Substitutions in an antibody Fv modelled against an XRE family transcriptional regulator

Target, an XRE family transcriptional regulator (residues unprefixed): MAITYKPLLKLLVERGMKKMDLRTELSLGPSTIAKFDKGEYVSLEVIEKLCAFFDVQPNDIIEYVKEQEG

Starting Fv (heavy chain H:, light chain L:, each numbered sequentially): VH: QVQLVQSGAEVKKPGSSVKVSCKASGGSFSDYAISWVRQAPGQGLEWMGGILPKHDIINYAQKFQGRVTITADESTSTAYMELSSLRSEDTAVYYCARHSKRTFNGSGMAIWGQGTMVTVSS VL: DIQMTQSPSTLSASVGDRVTITCRASQSIKDDLAWYQQKPGKAPKLLIYKASNLQSGVPSRFSGSGSGTEFTLTISSLQPDDFATYYCQQSFIFRLTFGGGTKVEIK

The two are predicted to dock like this:
Amino acid sequence: MAITYKPLLKLLVERGMKKMDLRTELSLGPSTIAKFDKGEYVSLEVIEKLCAFFDVQPNDIIEYVKEQEG
Amino acid sequence: QVQLVQSGAEVKKPGSSVKVSCKASGGSFSDYAISWVRQAPGQGLEWMGGILPKHDIINYAQKFQGRVTITADESTSTAYMELSSLRSEDTAVYYCARHSKRTFNGSGMAIWGQGTMVTVSS
Amino acid sequence: DIQMTQSPSTLSASVGDRVTITCRASQSIKDDLAWYQQKPGKAPKLLIYKASNLQSGVPSRFSGSGSGTEFTLTISSLQPDDFATYYCQQSFIFRLTFGGGTKVEIK
């Protein structure tokens, strides 16, 4: 997958938070949290919730990693 | 001009619950973070929790986790704080406050309600 | 959670004095700090947000400075209206915390 959640993980560290805090404070399900670890897609609604909670823009949550040729 | 008007003073017995309302008038409600802050007589300010009404994101201070419930009704522009299993130590003035931003981060509580005195006595 | 420590807890001052109140965070909060003034029987009033930004309607004798873990609120020339209790508050992480307060009393 070309989308990474590395920015979100950095943001959590900066704010003294763990991924479990996203479950409890934003009411995100366990499957959503697992997608961050597995590098799987989440809905834009989840991205919006994270942006609202942290007062940031989507590029502070996700990053597109351009795939290399050959 | 936005004002926050809280419900009136309450006298409660130990073990009961109290629900305080905070009605916004004169402006937008759902676009701003709302916090609840209490102050026991002669003591400092204590953040209890808050809500981002637009996204229904609710955060509680760890001390109150499990005893406090914060909600909002966007149709009436009213936030609520319910504190259960009241003890004498819960005697305090309870304030609602609106942040200047839609989130808690980097914002100040610019608009405050008048406060609601809750007295817990036998 | 982030602990906020204010000092002094009480200070006595005269009208015209320069007053400085200190707030220390248990970890870096960048500049996500607010200052409030509270008079007996009244709700708190926001003075400073983001460490140094003066809230609208607050007299220019109030100023804030600092970043990271150390912050100050300064009143350049104390006025009779400034005898009150002052609180700092961090807004860096989702569980907000206040300092213990500094009561400014007439000398």

Nothing here is measured; all structures and outcomes are computed predictions.

1. Change: H:I58N in CDR-H2 and L:F94R in CDR-L3. Predicted hold on the target: looser. Both substitutions trade a hydrophobic side chain for a polar one, but neither the start nor the mutant is placed reliably, so contacts cannot explain the loss. The start remains the working design.

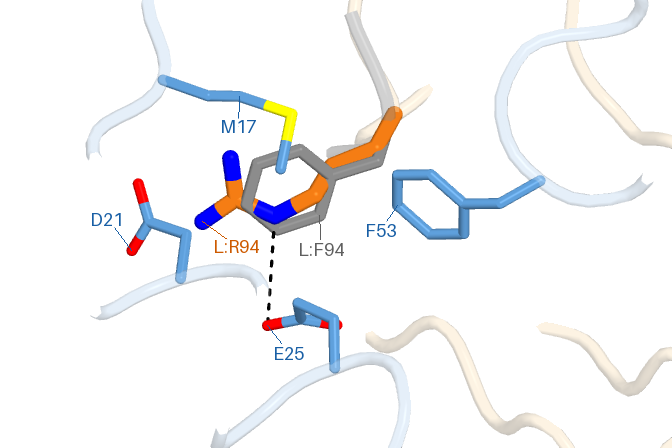
L:F94R near target Met17, Asp21, Glu25 and Phe53, with the old side chain gray, the new one orange and target residues blue. Dashes in these pictures mark polar contacts in a single prediction; a bond that most other predictions lack is treated as absent in the text.

2. Tried H:I58R in CDR-H2 with H:N105D in CDR-H3; binding drops, per model. The mutant adds opposite charges to separate loops. Its placement is also uncertain, leaving no contacts to interpret, and neither substitution is kept.

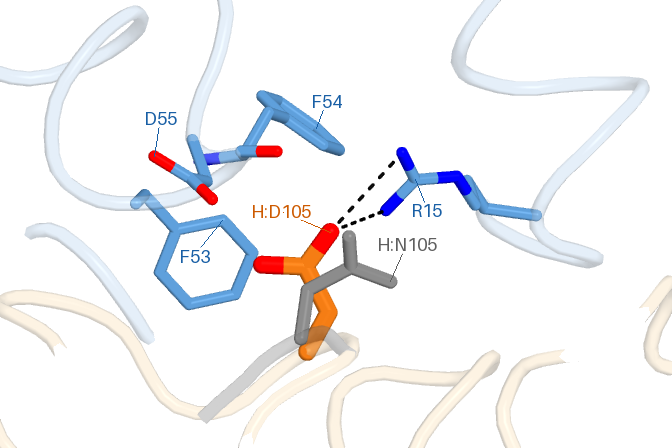
H:N105D near target Arg15, Phe53, Phe54 and Asp55.

3. According to the prediction, H:H55Y in CDR-H2 makes the binder far better at holding the target. The Fv now settles into a defined position, with H:Tyr55 lying against helical Glu48, Lys49 and Ala52 and hydrogen bonding to Glu48. The larger ring and its hydroxyl plausibly span this patch better than histidine. This mutant becomes the working design.

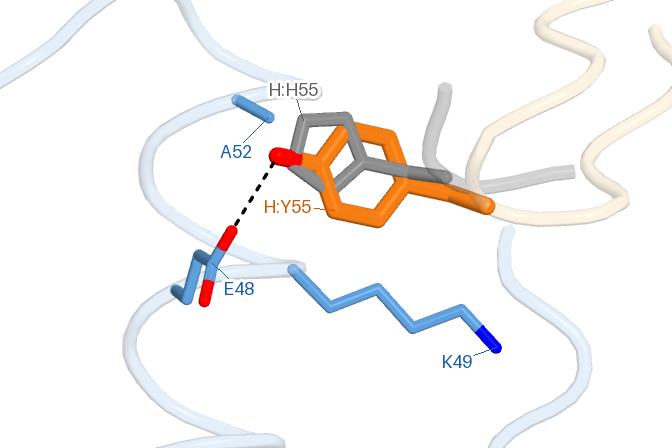
H:H55Y beside target Glu48, Lys49 and Ala52.

4. Change: H:K101G in CDR-H3. Predicted hold: much looser. H:Lys101 forms a salt bridge with Asp55, whereas glycine makes no lasting contact. Nearby H:Thr103 also loses its hydrogen bonds to the backbone of Ala52 and Phe53, suggesting that lysine both supplies charge and steadies the loop. The lysine stays.

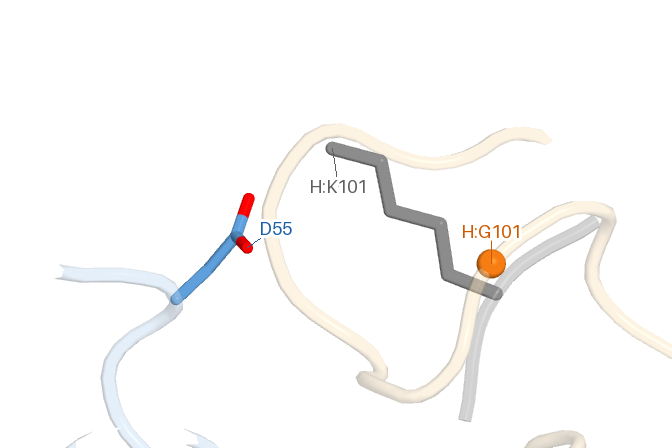
H:K101G beside target Asp55.

5. Tried H:A33R in CDR-H1 with L:D32Y in CDR-L1; binding holds about steady, per model. Neither H:Ala33 nor H:Arg33 engages the target consistently. L:Tyr32, unlike the aspartate, hydrogen bonds to Arg15 and the Asp55 backbone. Elsewhere, H:Lys54 gains a salt bridge with Glu48, while H:Thr103 trades its bonds to Ala52 and Phe53 for bonding to Asp55. Gains and losses may cancel, and the working design is unchanged.

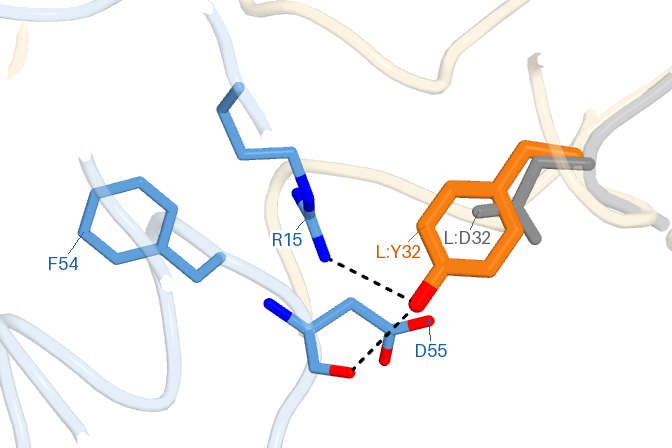
L:D32Y beside target Arg15, Phe54 and Asp55.

6. According to the prediction, L:Q27T in CDR-L1 with L:F94L in CDR-L3 makes the binder far worse at holding the target. In the working design, L:Gln27 only grazes Glu14, while L:Phe94 nestles against Met17, Glu25 and Phe53. The mutant has no dependable placement and is dropped. Losing the aromatic ring is the likelier cause, though neither substitution is tested alone.

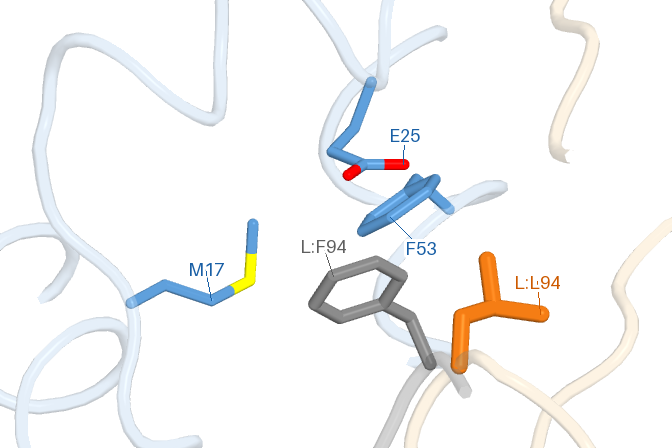
L:F94L near target Met17, Glu25 and Phe53.

7. Change: H:I57D in CDR-H2 and L:R95K in CDR-L3. Predicted hold: much looser. H:Ile57 rests on Leu26, Lys49 and Phe53, and L:Arg95 forms a salt bridge with Glu25; with both replaced, the Fv no longer docks convincingly. Burying a carboxylate in a largely nonpolar patch is probably costly, and lysine may not reproduce arginine's geometry. Neither is kept.

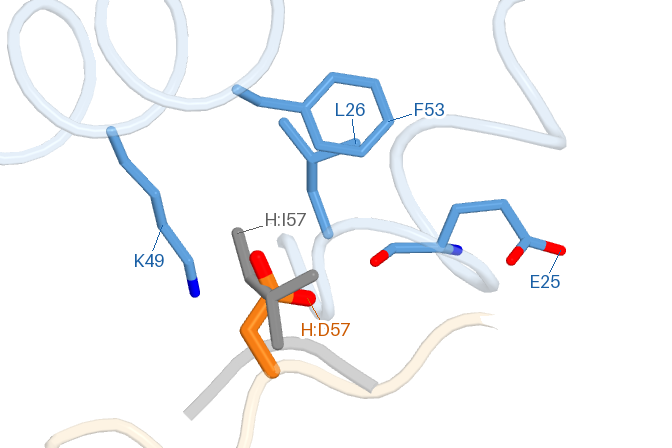
H:I57D laid onto the earlier design's pose, with target Glu25, Leu26, Lys49 and Phe53.

8. Tried H:R102S in CDR-H3 with L:D32Y in CDR-L1; binding rises, per model. H:Arg102 only brushes Ala52, and serine makes no persistent contact. L:Tyr32 leans on Asp55 and hydrogen bonds to it, where the aspartate had no steady partner. The backbones of H:Tyr55 and H:Asp56 gain bonds to Lys49 and Ser27, respectively, although H:Tyr55 loses its bond to Glu48 and H:Thr103 its bond to Phe53. Either substitution may contribute, and both enter the working design.

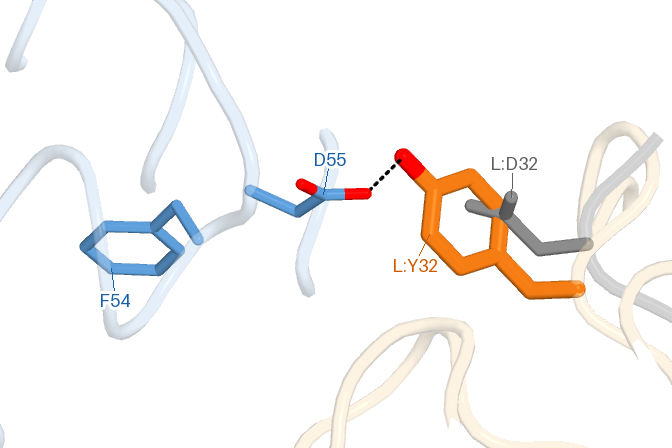
L:D32Y beside target Phe54 and Asp55.

9. According to the prediction, H:N59S in CDR-H2 makes the binder far worse at holding the target. H:Asn59 hydrogen bonds to both the side chain and backbone of Glu25; the shorter serine reaches only the side chain. The H:Asp56 bond to Ser27 and the H:Thr103 packing against Ala52 also go. In this background, serine seems to leave CDR-H2 poorly anchored, and the mutant is set aside.

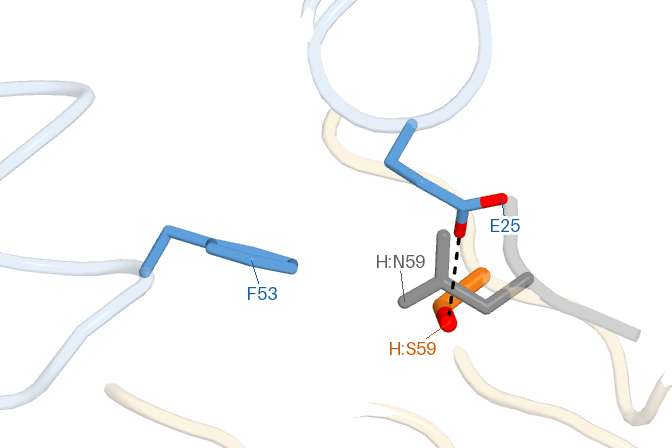
H:N59S beside target Glu25 and Phe53.

10. Change: L:F92L and L:I93A, both in CDR-L3. Predicted hold: much looser. L:Leu92 still covers Glu14 and Arg15 as phenylalanine does, but L:Ala93 scarcely reaches Arg15, against which isoleucine packs. CDR-H2 also loses backbone-mediated bonds with Glu25, Ser27 and Lys49, despite gains elsewhere. Smaller side chains here may unsettle the wider interface, so the working design stands.

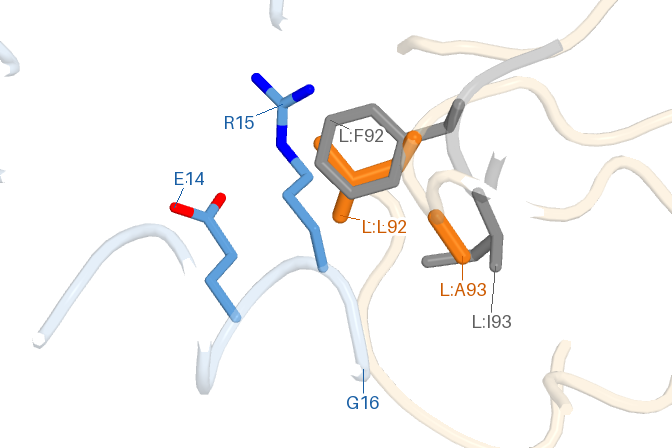
L:F92L and L:I93A beside target Glu14, Arg15 and Gly16.

11. Tried H:Y55D in CDR-H2 with the reversion H:S102R in CDR-H3; binding drops sharply, per model. H:Tyr55 lies against Lys49 and Ala52, while H:Ser102 has no regular partner. The mutant cannot be positioned with confidence and is discarded. Since H:Arg102 is compatible with docking in mutant 3, suspicion falls on the aspartate, which removes the ring and would put negative charge near Glu48.

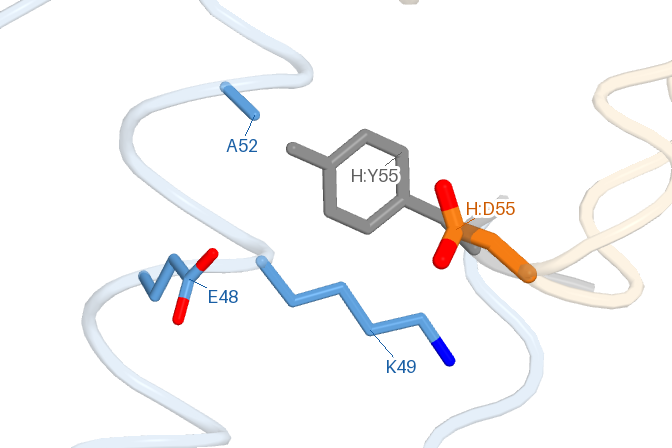
H:Y55D laid onto the earlier design's pose, with target Glu48, Lys49 and Ala52.

12. According to the prediction, H:I57Y in CDR-H2 makes the binder far worse at holding the target. Isoleucine fits against Leu26, Lys49 and Phe53, whereas tyrosine leaves the docking unresolved. Together with mutant 7, this suggests a site suited to a compact hydrophobic side chain. H:Ile57 stays.

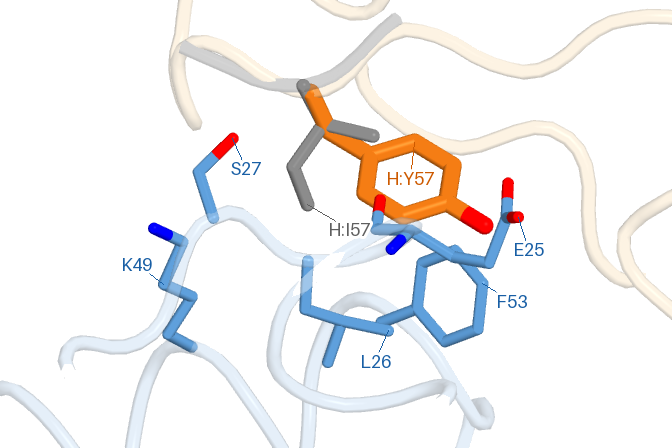
H:I57Y laid onto the earlier design's pose, with target Glu25, Leu26, Ser27, Lys49 and Phe53.

13. Change: H:I58L in CDR-H2 and L:I93H in CDR-L3. Predicted hold: much looser. H:Leu58 gains a backbone-to-backbone bond with Glu25, which isoleucine only skims. L:His93 preserves the packing against Arg15 and adds a bond to its backbone. These local gains do not explain the result; the cost may lie with H:Asn59, which stops bonding to Glu25, and H:Thr103, which no longer rests on Ala52. Neither substitution is kept.

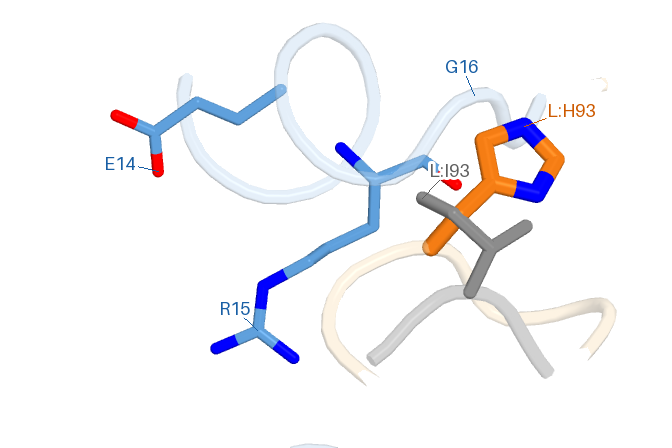
L:I93H beside target Glu14, Arg15 and Gly16.

14. Tried H:A33R alone in CDR-H1; binding drops, per model. Alanine has no stable contact, while arginine hydrogen bonds to the backbone of Ala52 and Phe53. However, the Fv shifts, and CDR-H2 loses its backbone bonds to Lys49 and Ser27 and the H:Ile57 contact with Leu26. The long side chain appears to reach the target at the expense of the existing fit. H:Ala33 stays.

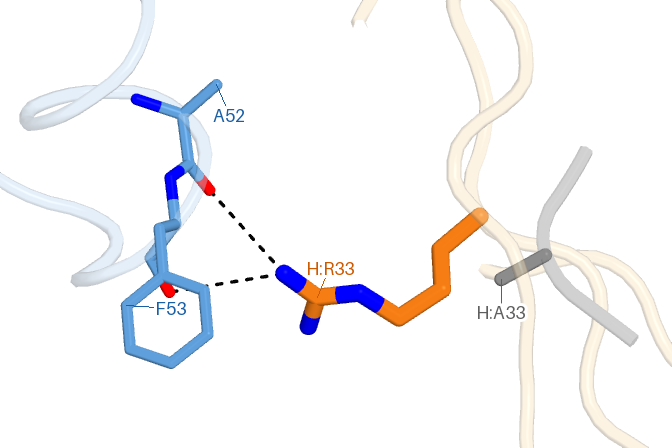
H:A33R beside target Ala52 and Phe53.

15. According to the prediction, L:Y32E in CDR-L1 makes the binder far worse at holding the target. Tyrosine's packing and hydrogen bond with Asp55 give way to a carboxylate close to that acidic residue. Repulsion probably compounds the lost contact; the original, shorter aspartate may stay farther away. The working design keeps L:Tyr32.

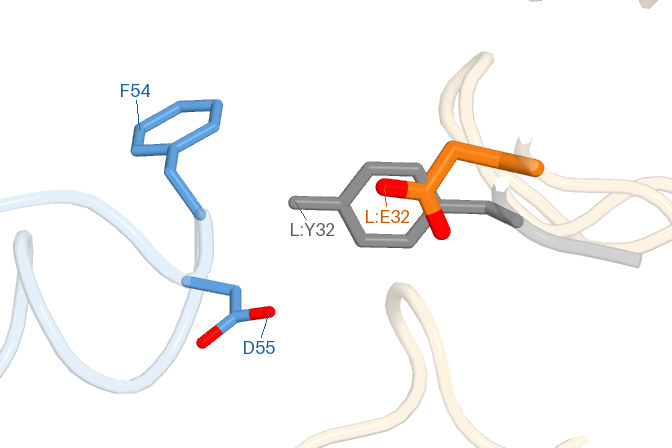
L:Y32E beside target Phe54 and Asp55.

16. Change: H:L52F and H:N59S, both in CDR-H2. Predicted hold: tighter. H:Leu52 merely grazes Phe53, and H:Phe52 merely grazes Ala52. H:Ser59 again gives up asparagine's bond to the Glu25 backbone, but now H:Ile58 bonds there through its own backbone. H:Tyr55 regains its bond to Glu48 and H:Thr103 packs against Asp55, while L:Tyr32 loses its bond to the Asp55 side chain. Comparison with mutant 9 shows that H:Phe52 rescues the serine, perhaps by reshaping the loop, since its own contact explains little. Both substitutions are kept.

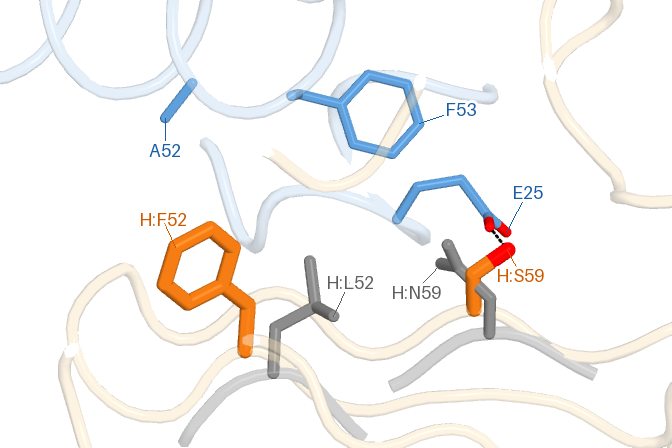
H:L52F and H:N59S beside target Glu25, Ala52 and Phe53.

Mutant 16 is the best design overall, with a confidently modelled interface and far better predicted binding than the start. It carries H:L52F, H:H55Y, H:N59S, H:R102S and L:D32Y.

Final design: VH: QVQLVQSGAEVKKPGSSVKVSCKASGGSFSDYAISWVRQAPGQGLEWMGGIFPKYDIISYAQKFQGRVTITADESTSTAYMELSSLRSEDTAVYYCARHSKSTFNGSGMAIWGQGTMVTVSS VL: DIQMTQSPSTLSASVGDRVTITCRASQSIKDYLAWYQQKPGKAPKLLIYKASNLQSGVPSRFSGSGSGTEFTLTISSLQPDDFATYYCQQSFIFRLTFGGGTKVEIK

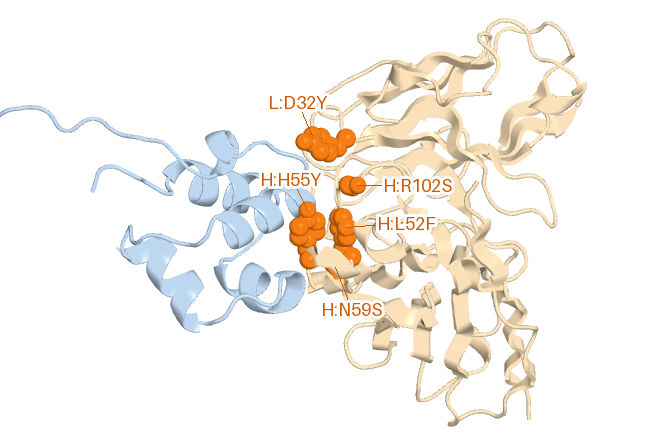
The whole final complex, with the target pale blue, the binder pale orange and side chains that differ from the start as orange spheres.

Against this target, the predictions favor a CDR-H2 with tyrosine at H:55 over Glu48, Lys49 and Ala52, and compact, hydrophobic H:Ile57 against Leu26 and Phe53. They also favor hydrogen bonds to both the side chain and backbone of Glu25, supplied by H:Asn59 or, when H:Phe52 is present, by H:Ser59 and the H:Ile58 backbone.

Around Asp55, they favor positive charge from H:Lys101 and L:Lys50, alongside the neutral ring of L:Tyr32. H:Phe104 and H:Asn105 pair with the backbone of Ala52 and Phe53, while bulky, hydrophobic L:Phe92, L:Ile93 and L:Phe94 cover the stretch from Glu14 to Met17.

The predictions argue against acidic side chains facing Glu48 or Asp55, charge or extra bulk at H:57, arginine at H:33 and trimming the CDR-L3 hydrophobes, though several of these lessons rest on paired substitutions. New hydrogen bonds are not favored when they come at the cost of CDR-H2's fit along Glu25 to Ser27.